The target is the bacterial protein colicin E3.

Target sequence: MTYIPPPATLAAFPRAVPAKRKTRVSGGGLLKRWKDDEFIYEWDTLHGKVEKYSKKGKHLGEFDPDTGKQTKQADSSRSIEP

Starting nanobody, numbered sequentially along its chain: EVQLVESGGGLVQTGGSLRLSCTASGSISSFYVMGWYRQVPGTQYELVAGIKSSGRIFYEDSVKGRFTISRDNAKNTLYLQMNSLKPEDTGMYYCAGVSSSSTSYSWGQGTQVTVSS

Structure prediction before any mutation:
């Protein structure tokens, strides 16, 4: 089984702090979540990246947690509970 | 609490070099990640370079090949060697890190880097 555990902090987003988890994953459990003043971040255990969302829960893309490089475009069909 | 103090900023012409230093009041070996961040006023902090306690080093793409992060545990100092500087490198540079006992970053006060064309 391939699983990339979340880091304690996001070096690329140093103001993001742990937040209440809300998003279920198949197989049970809730995704690790962080928030800052502008955005919500959720961990992608398969790719070892963060999924970034607006305060309203709209998907803004996938980013490297260390460098902040965008690795996937925003997907307007994706949303989360904020 | 660990205090971080940056130095080495200044005014330099395009193509020039600067070396930033960040001295910690405590042992930098207690940080599981440290890095250099920069900010142009009115923007969010941008990671420039980071180093993990494992020794893994990472850079923002625009500085790769020009900047080098390093640390000297005996001197409690983190360095950023900046070569081939460009006007877009202008900004306030901050040293920051987080220890294994914390969930928030400790930040220095910043040192100004200004690159003239």
């Amino acid at each position: 089984m391939t699983y990339i555990p979340p880091p304690a902090t996001l070096a690329a987003f140093p103001r993001a702090v742990p937040a209440k988890r809300k998003t279920r994953v198949s197989g049970g459990g809730l995704l690790k979540r962080w928030k800052d003043d502008e955005f919500i971040y959720e961990w992608d255990t398969l790719h070892g990246k963060v999924e970034k969302y607006s305060k309203k829960g709209k998907h803004l893309g996938e980013f490297d947690p260390d460098t902040g490089k965008q690795t996937k475009q925003a997907d307007s069909s994706r949303s989360i509970e904020p | 609490e660990v205090q971080l103090v940056e130095s080495g900023g200044g005014l330099v012409q395009t193509g020039g070099s600067l070396r930033l230093s960040c001295t910690a009041s405590g042992s930098i070996s207690s940080f599981y990640v440290m890095g250099w961040y920069r900010q142009v006023p009115g923007t969010q902090y941008e990671l420039v370079a980071g180093i993990k306690s494992s020794g893994r080093i990472f850079y923002e793409d625009s500085v790769k090949g020009r900047f080098t992060i390093s640390r000297d545990n005996a001197k409690n100092t983190l360095y950023l060697q900046m070569n081939s500087l460009k006007p877009e490198d202008t900004g306030m540079y901050y040293c920051a890190g987080v220890s294994s006992s914390s969930t928030s970053y400790s930040w220095g006060q910043g040192t100004q880097v200004t690159v003239s064309s």

All structures and binding changes here are computed predictions, not measurements.

## Mutant 1

The binder takes Y to R at position 32 in CDR1 and T to V at position 103 in CDR3. Y32 rests on target A8 and T9 and hydrogen-bonds to T9, which T103 only grazes. What does the pair do?

Result: It is predicted to boost binding and becomes the running best. R32 keeps the A8 contact and the hydrogen bond, and V103 packs against target T9 and P18, although binder positions 32 and 98 stop packing on T9. Valine may suit this patch by offering a methyl in place of a hydroxyl, but neither replacement can be credited alone.

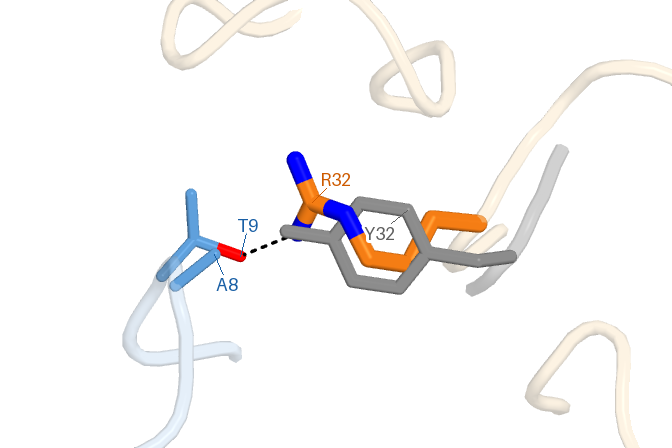
Y to R at position 32, with the old side chain gray, the new one orange and target A8 and T9 blue. Each close-up shows one of several predicted models, with close polar atoms joined by dashes; the description keeps to bonds found in a majority of the models.

## Mutant 2

Binder V33, in CDR1, just brushes target A11. What follows from V to L at position 33?

Result: Predicted affinity is lower. L33 packs against A11, but binder V103 loses target P18, suggesting that extra bulk here disturbs the fit elsewhere.

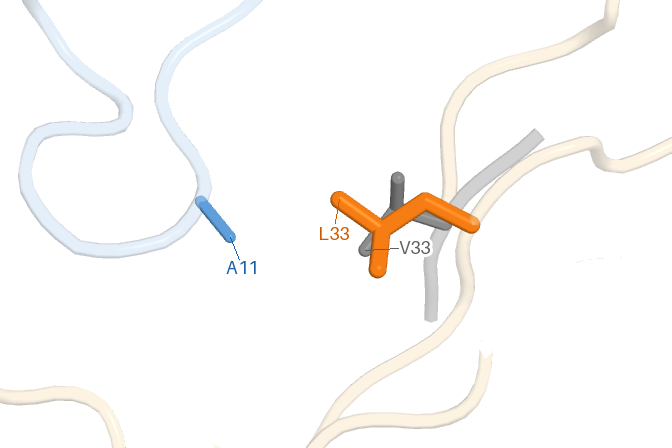
V to L at position 33, with target A11.

## Mutant 3

In the running best, Y105 of CDR3 lies against target P14. How does Y to L at position 105 fare?

Result: It is predicted to weaken binding greatly. No reliable bound arrangement emerges, so new contacts are unknown. Aromatic rings often stack well on proline, which leucine may fail to mimic.

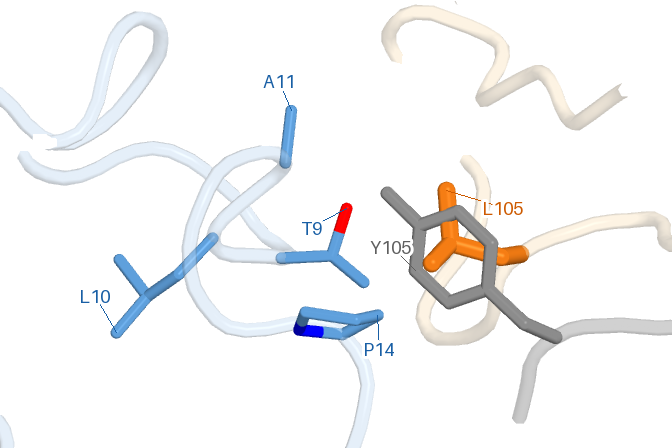
Y to L at position 105, with target T9, L10, A11 and P14.

## Mutant 4

Binder F58, in CDR2, packs against target A11 and D66. What is the effect of F to L at position 58?

Result: A large predicted loss. L58 still meets D66, but both it and binder L47 lack contact with A11. The broader ring seems better able to span this surface.

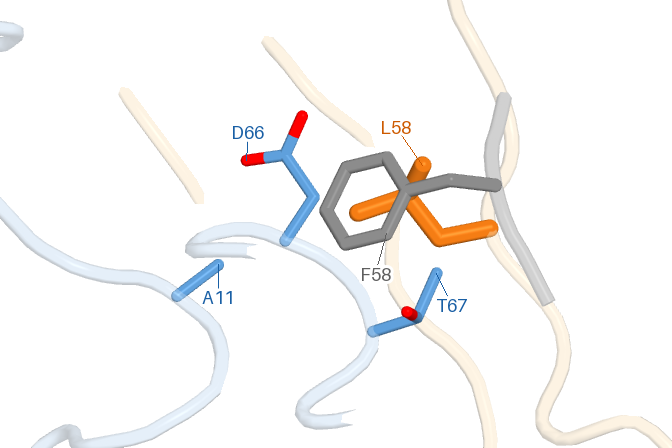
F to L at position 58, with target A11, D66 and T67.

## Mutant 5

Y to R at position 105 puts a charged side chain where the binder's ring meets target P14. How does binding respond?

Result: Predicted affinity is far lower, and the binder cannot be placed with confidence. A flexible, charged group is probably a poor cover for nonpolar proline.

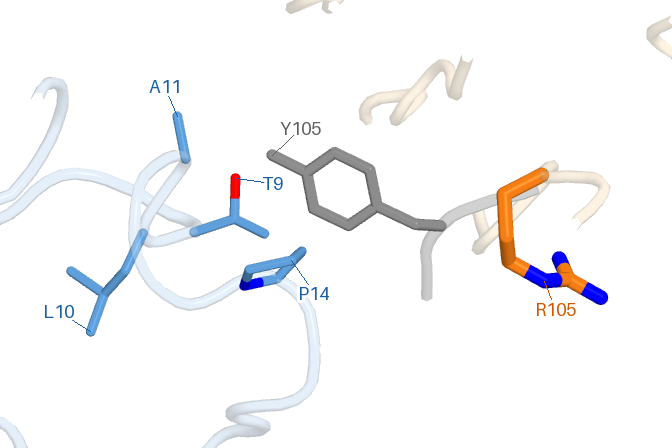
Y to R at position 105, overlaid on the earlier pose, with target T9, L10, A11 and P14.

## Mutant 6

V to F at position 33 adds a ring where the binder's valine grazes target A11. What happens?

Result: The replacement is computed to be highly unfavorable. There is no dependable pose to inspect, but the ring may need more room than is available.

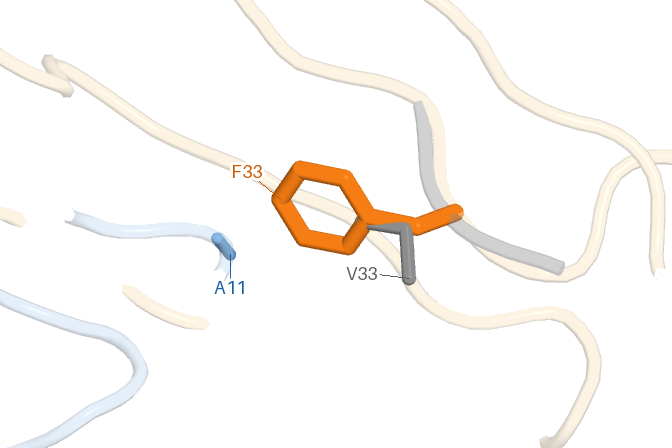
V to F at position 33, overlaid on the earlier pose, with target A11.

## Mutant 7

Binder Y59, in CDR2, has only marginal contact with target T67. What does Y to L at position 59 do?

Result: It is predicted to diminish binding sharply, leaving the pose uncertain. So faint an original contact does not explain the loss.

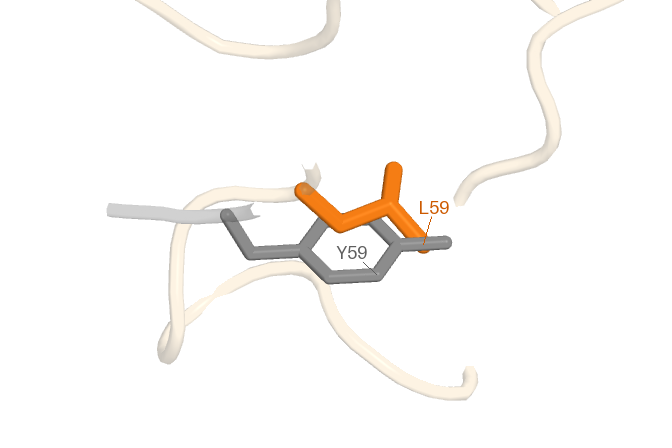
Y to L at position 59, with no target residue close enough to draw.

## Mutant 8

Binder R56, in CDR2, forms a salt bridge with target D66. How does R to L at position 56 compare?

Result: Predicted affinity is much lower, with no trustworthy docking arrangement. Leucine cannot pair with the aspartate's negative charge, a likely cause.

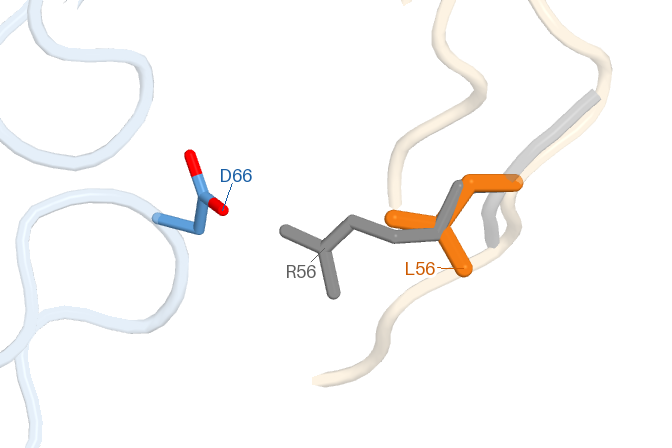
R to L at position 56, overlaid on the earlier pose, with target D66.

## Mutant 9

Y to M at position 105 exchanges the binder's ring on target P14 for a flexible, nonpolar chain. What is the outcome?

Result: A large predicted loss, without a settled pose. Hydrophobic character alone appears insufficient here.

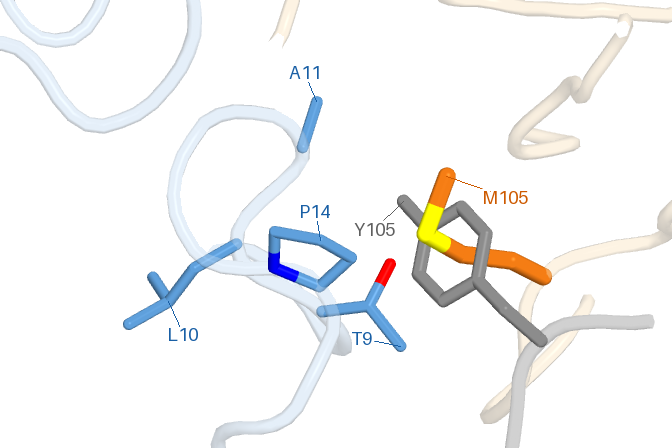
Y to M at position 105, with target T9, L10, A11 and P14.

## Mutant 10

The binder takes V to I at position 33, which skims target A11, and Y to I at position 105, which rests on target P14. How do they fare together?

Result: They are predicted to weaken binding. The binder shifts, with I105 still on P14. Binder I33 and K52 now pack against target D66, while R32 gains a salt bridge to D66 and a hydrogen bond to the target's T9 backbone. However, binder R56 loses its bridge to D66, and L47 and F58 leave target A11. These losses may outweigh the gains, though the replacements' separate roles are unresolved.

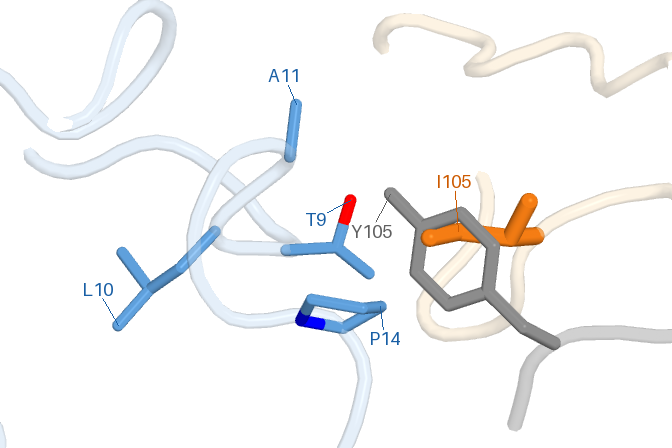
Y to I at position 105, with target T9, L10, A11 and P14.

## Mutant 11

Y to A at position 105 trims the binder's side chain on target P14 to a methyl. What follows?

Result: This is computed to be strongly unfavorable. A105 hardly reaches P14. Binder V98 regains its packing on target T9, apparently too little to make up for the ring.

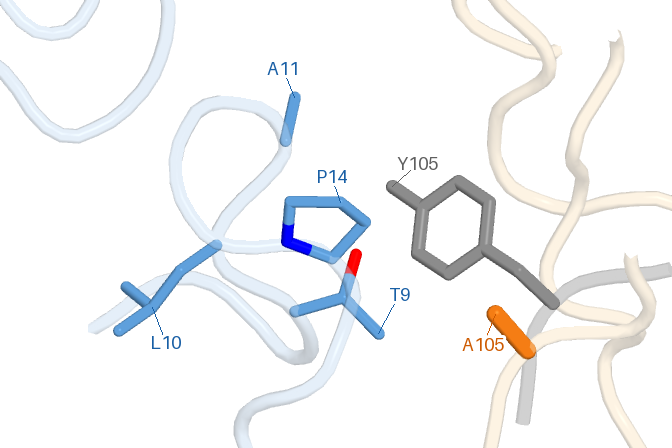
Y to A at position 105, with target T9, L10, A11 and P14.

## Mutant 12

F to R at position 58 brings positive charge to where the binder packs against target A11 and acidic D66. Which way does binding move?

Result: Predicted affinity is far lower, and no convincing pose emerges. Any attraction to D66 seems unable to replace the ring's packing.

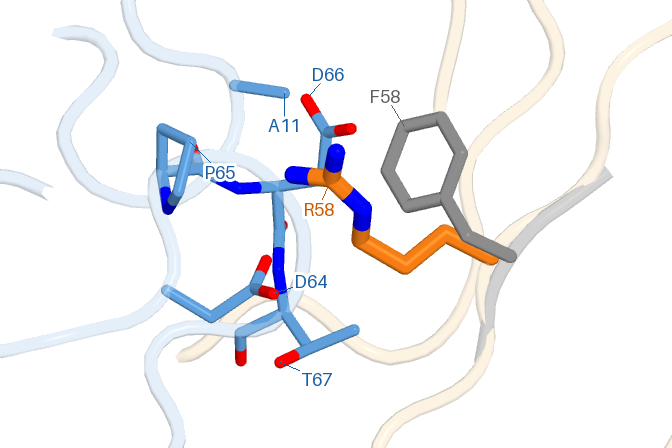
F to R at position 58, overlaid on the earlier pose, with target A11, D64, P65, D66 and T67.

## Mutant 13

V to Y at position 33 places a hydroxyl-bearing ring at the binder's light contact with target A11. What is its effect?

Result: It is predicted to diminish binding greatly, with the binder's placement unresolved. As with leucine and phenylalanine, excess size is a plausible reason.

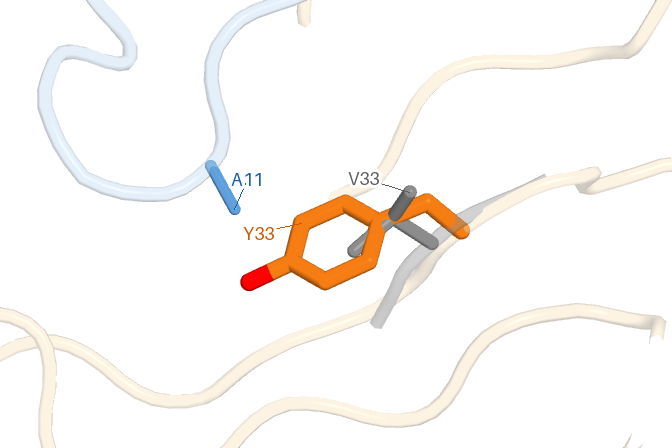
V to Y at position 33, with target A11.

## Mutant 14

Binder R32 lies on target A8 and hydrogen-bonds to T9, while binder F58 covers target A11 and D66. What comes of R to V at position 32 with F to N at position 58?

Result: A large predicted loss, with no reliable pose. Valine's side chain cannot hydrogen-bond and asparagine lacks a broad nonpolar face, so either or both could be responsible.

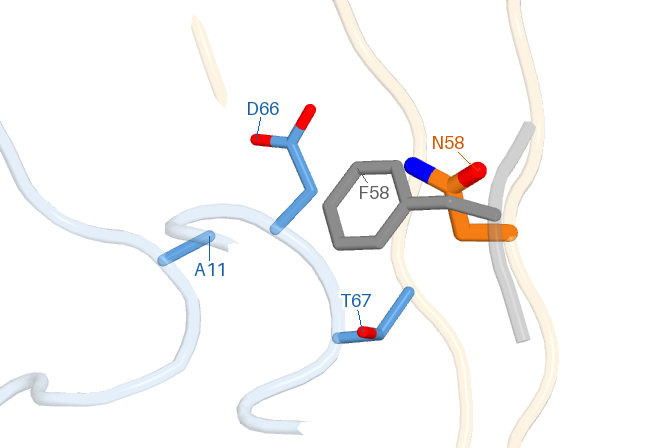
F to N at position 58, with target A11, D66 and T67.

## Mutant 15

R to Y at position 56 offers a neutral hydrogen-bond donor where the binder has a salt bridge to target D66. How does it fare?

Result: It is computed to be very unfavorable, and the bound arrangement is unclear. Together with the leucine mutant, this suggests that positive charge matters here.

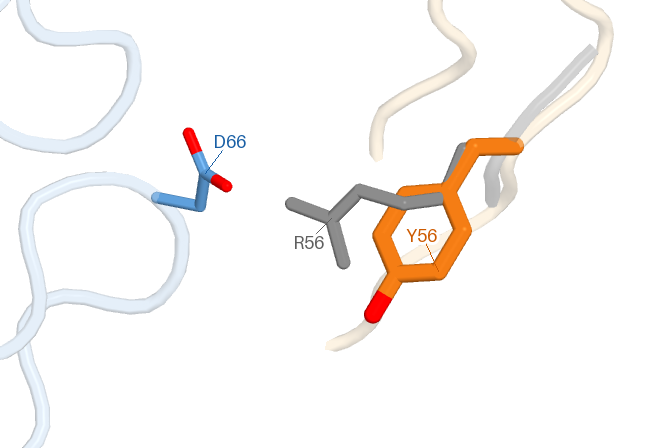
R to Y at position 56, overlaid on the earlier pose, with target D66.

## Mutant 16

Y to S at position 59 puts a small polar residue where the binder grazes target T67. What happens?

Result: Predicted affinity is higher, and S59 joins R32 and V103 in the running best. Serine also only grazes T67, and binder L47 loses its packing on target A11, so the contacts do not account for the gain.

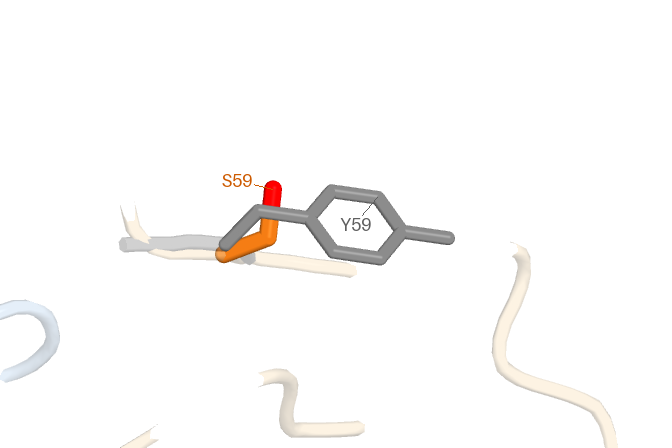
Y to S at position 59, with no target residue close enough to draw.

## Mutant 17

Binder S59 skims target T67, and binder Y105 sits on target P14. What do S to A at position 59 and Y to T at position 105 do together?

Result: They are predicted to weaken binding severely, yielding no dependable pose. Losing the ring is a likely cause, given the other mutants at 105, but alanine may contribute.

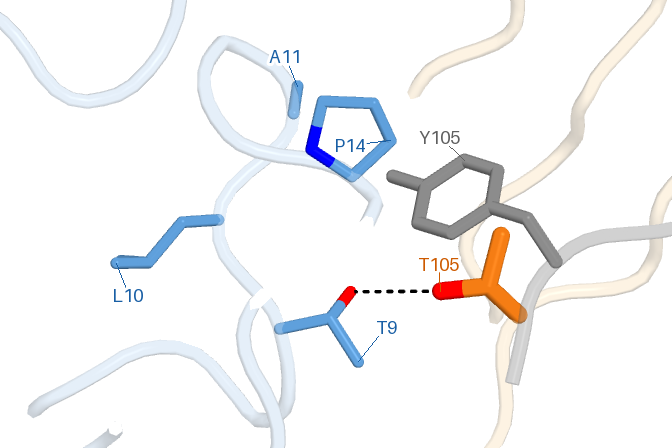
Y to T at position 105, with target T9, L10, A11 and P14.

## What the target wants

The overall best is mutant 16, carrying Y to R at position 32, Y to S at position 59 and T to V at position 103. Its predicted affinity is higher than the starting design's, and confidence in its modelled interface is moderate.

Final sequence: EVQLVESGGGLVQTGGSLRLSCTASGSISSFRVMGWYRQVPGTQYELVAGIKSSGRIFSEDSVKGRFTISRDNAKNTLYLQMNSLKPEDTGMYYCAGVSSSSVSYSWGQGTQVTVSS

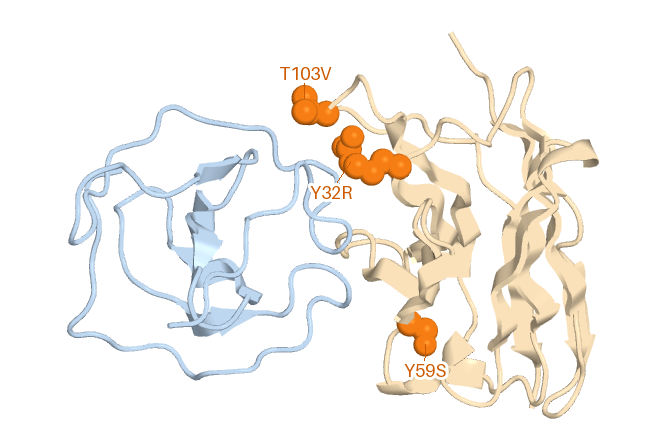
The final complex, with the target pale blue, the binder pale orange and side chains that differ from the start as orange spheres.

The predictions favor a binder that covers the alanines and prolines of the target's loops, largely with aromatic rings. Binder Y37, Y105 and W107 gather on target P14, Y37 also hydrogen-bonds to the target's A11 backbone, and binder F58 spans target A11 and D66. Binder R32 and V103, favored as a pair, supply a hydrogen bond to target T9 and packing on target A8, T9 and P18.

Around this patch, the predictions favor complementary polar groups: binder K52 with target D66, binder D61 with target K69, and binder Q44 with target R15 and E38, although no mutant tests these positions. Arginine is preferred to leucine or tyrosine at binder position 56, even though its salt bridge is not among the final design's main contacts.

Smaller residues are favored at binder positions 33 (valine) and 59 (serine). The predictions argue against enlarging 33, placing leucine at 59, removing the charge at 56, or giving up the rings at 58 and 105.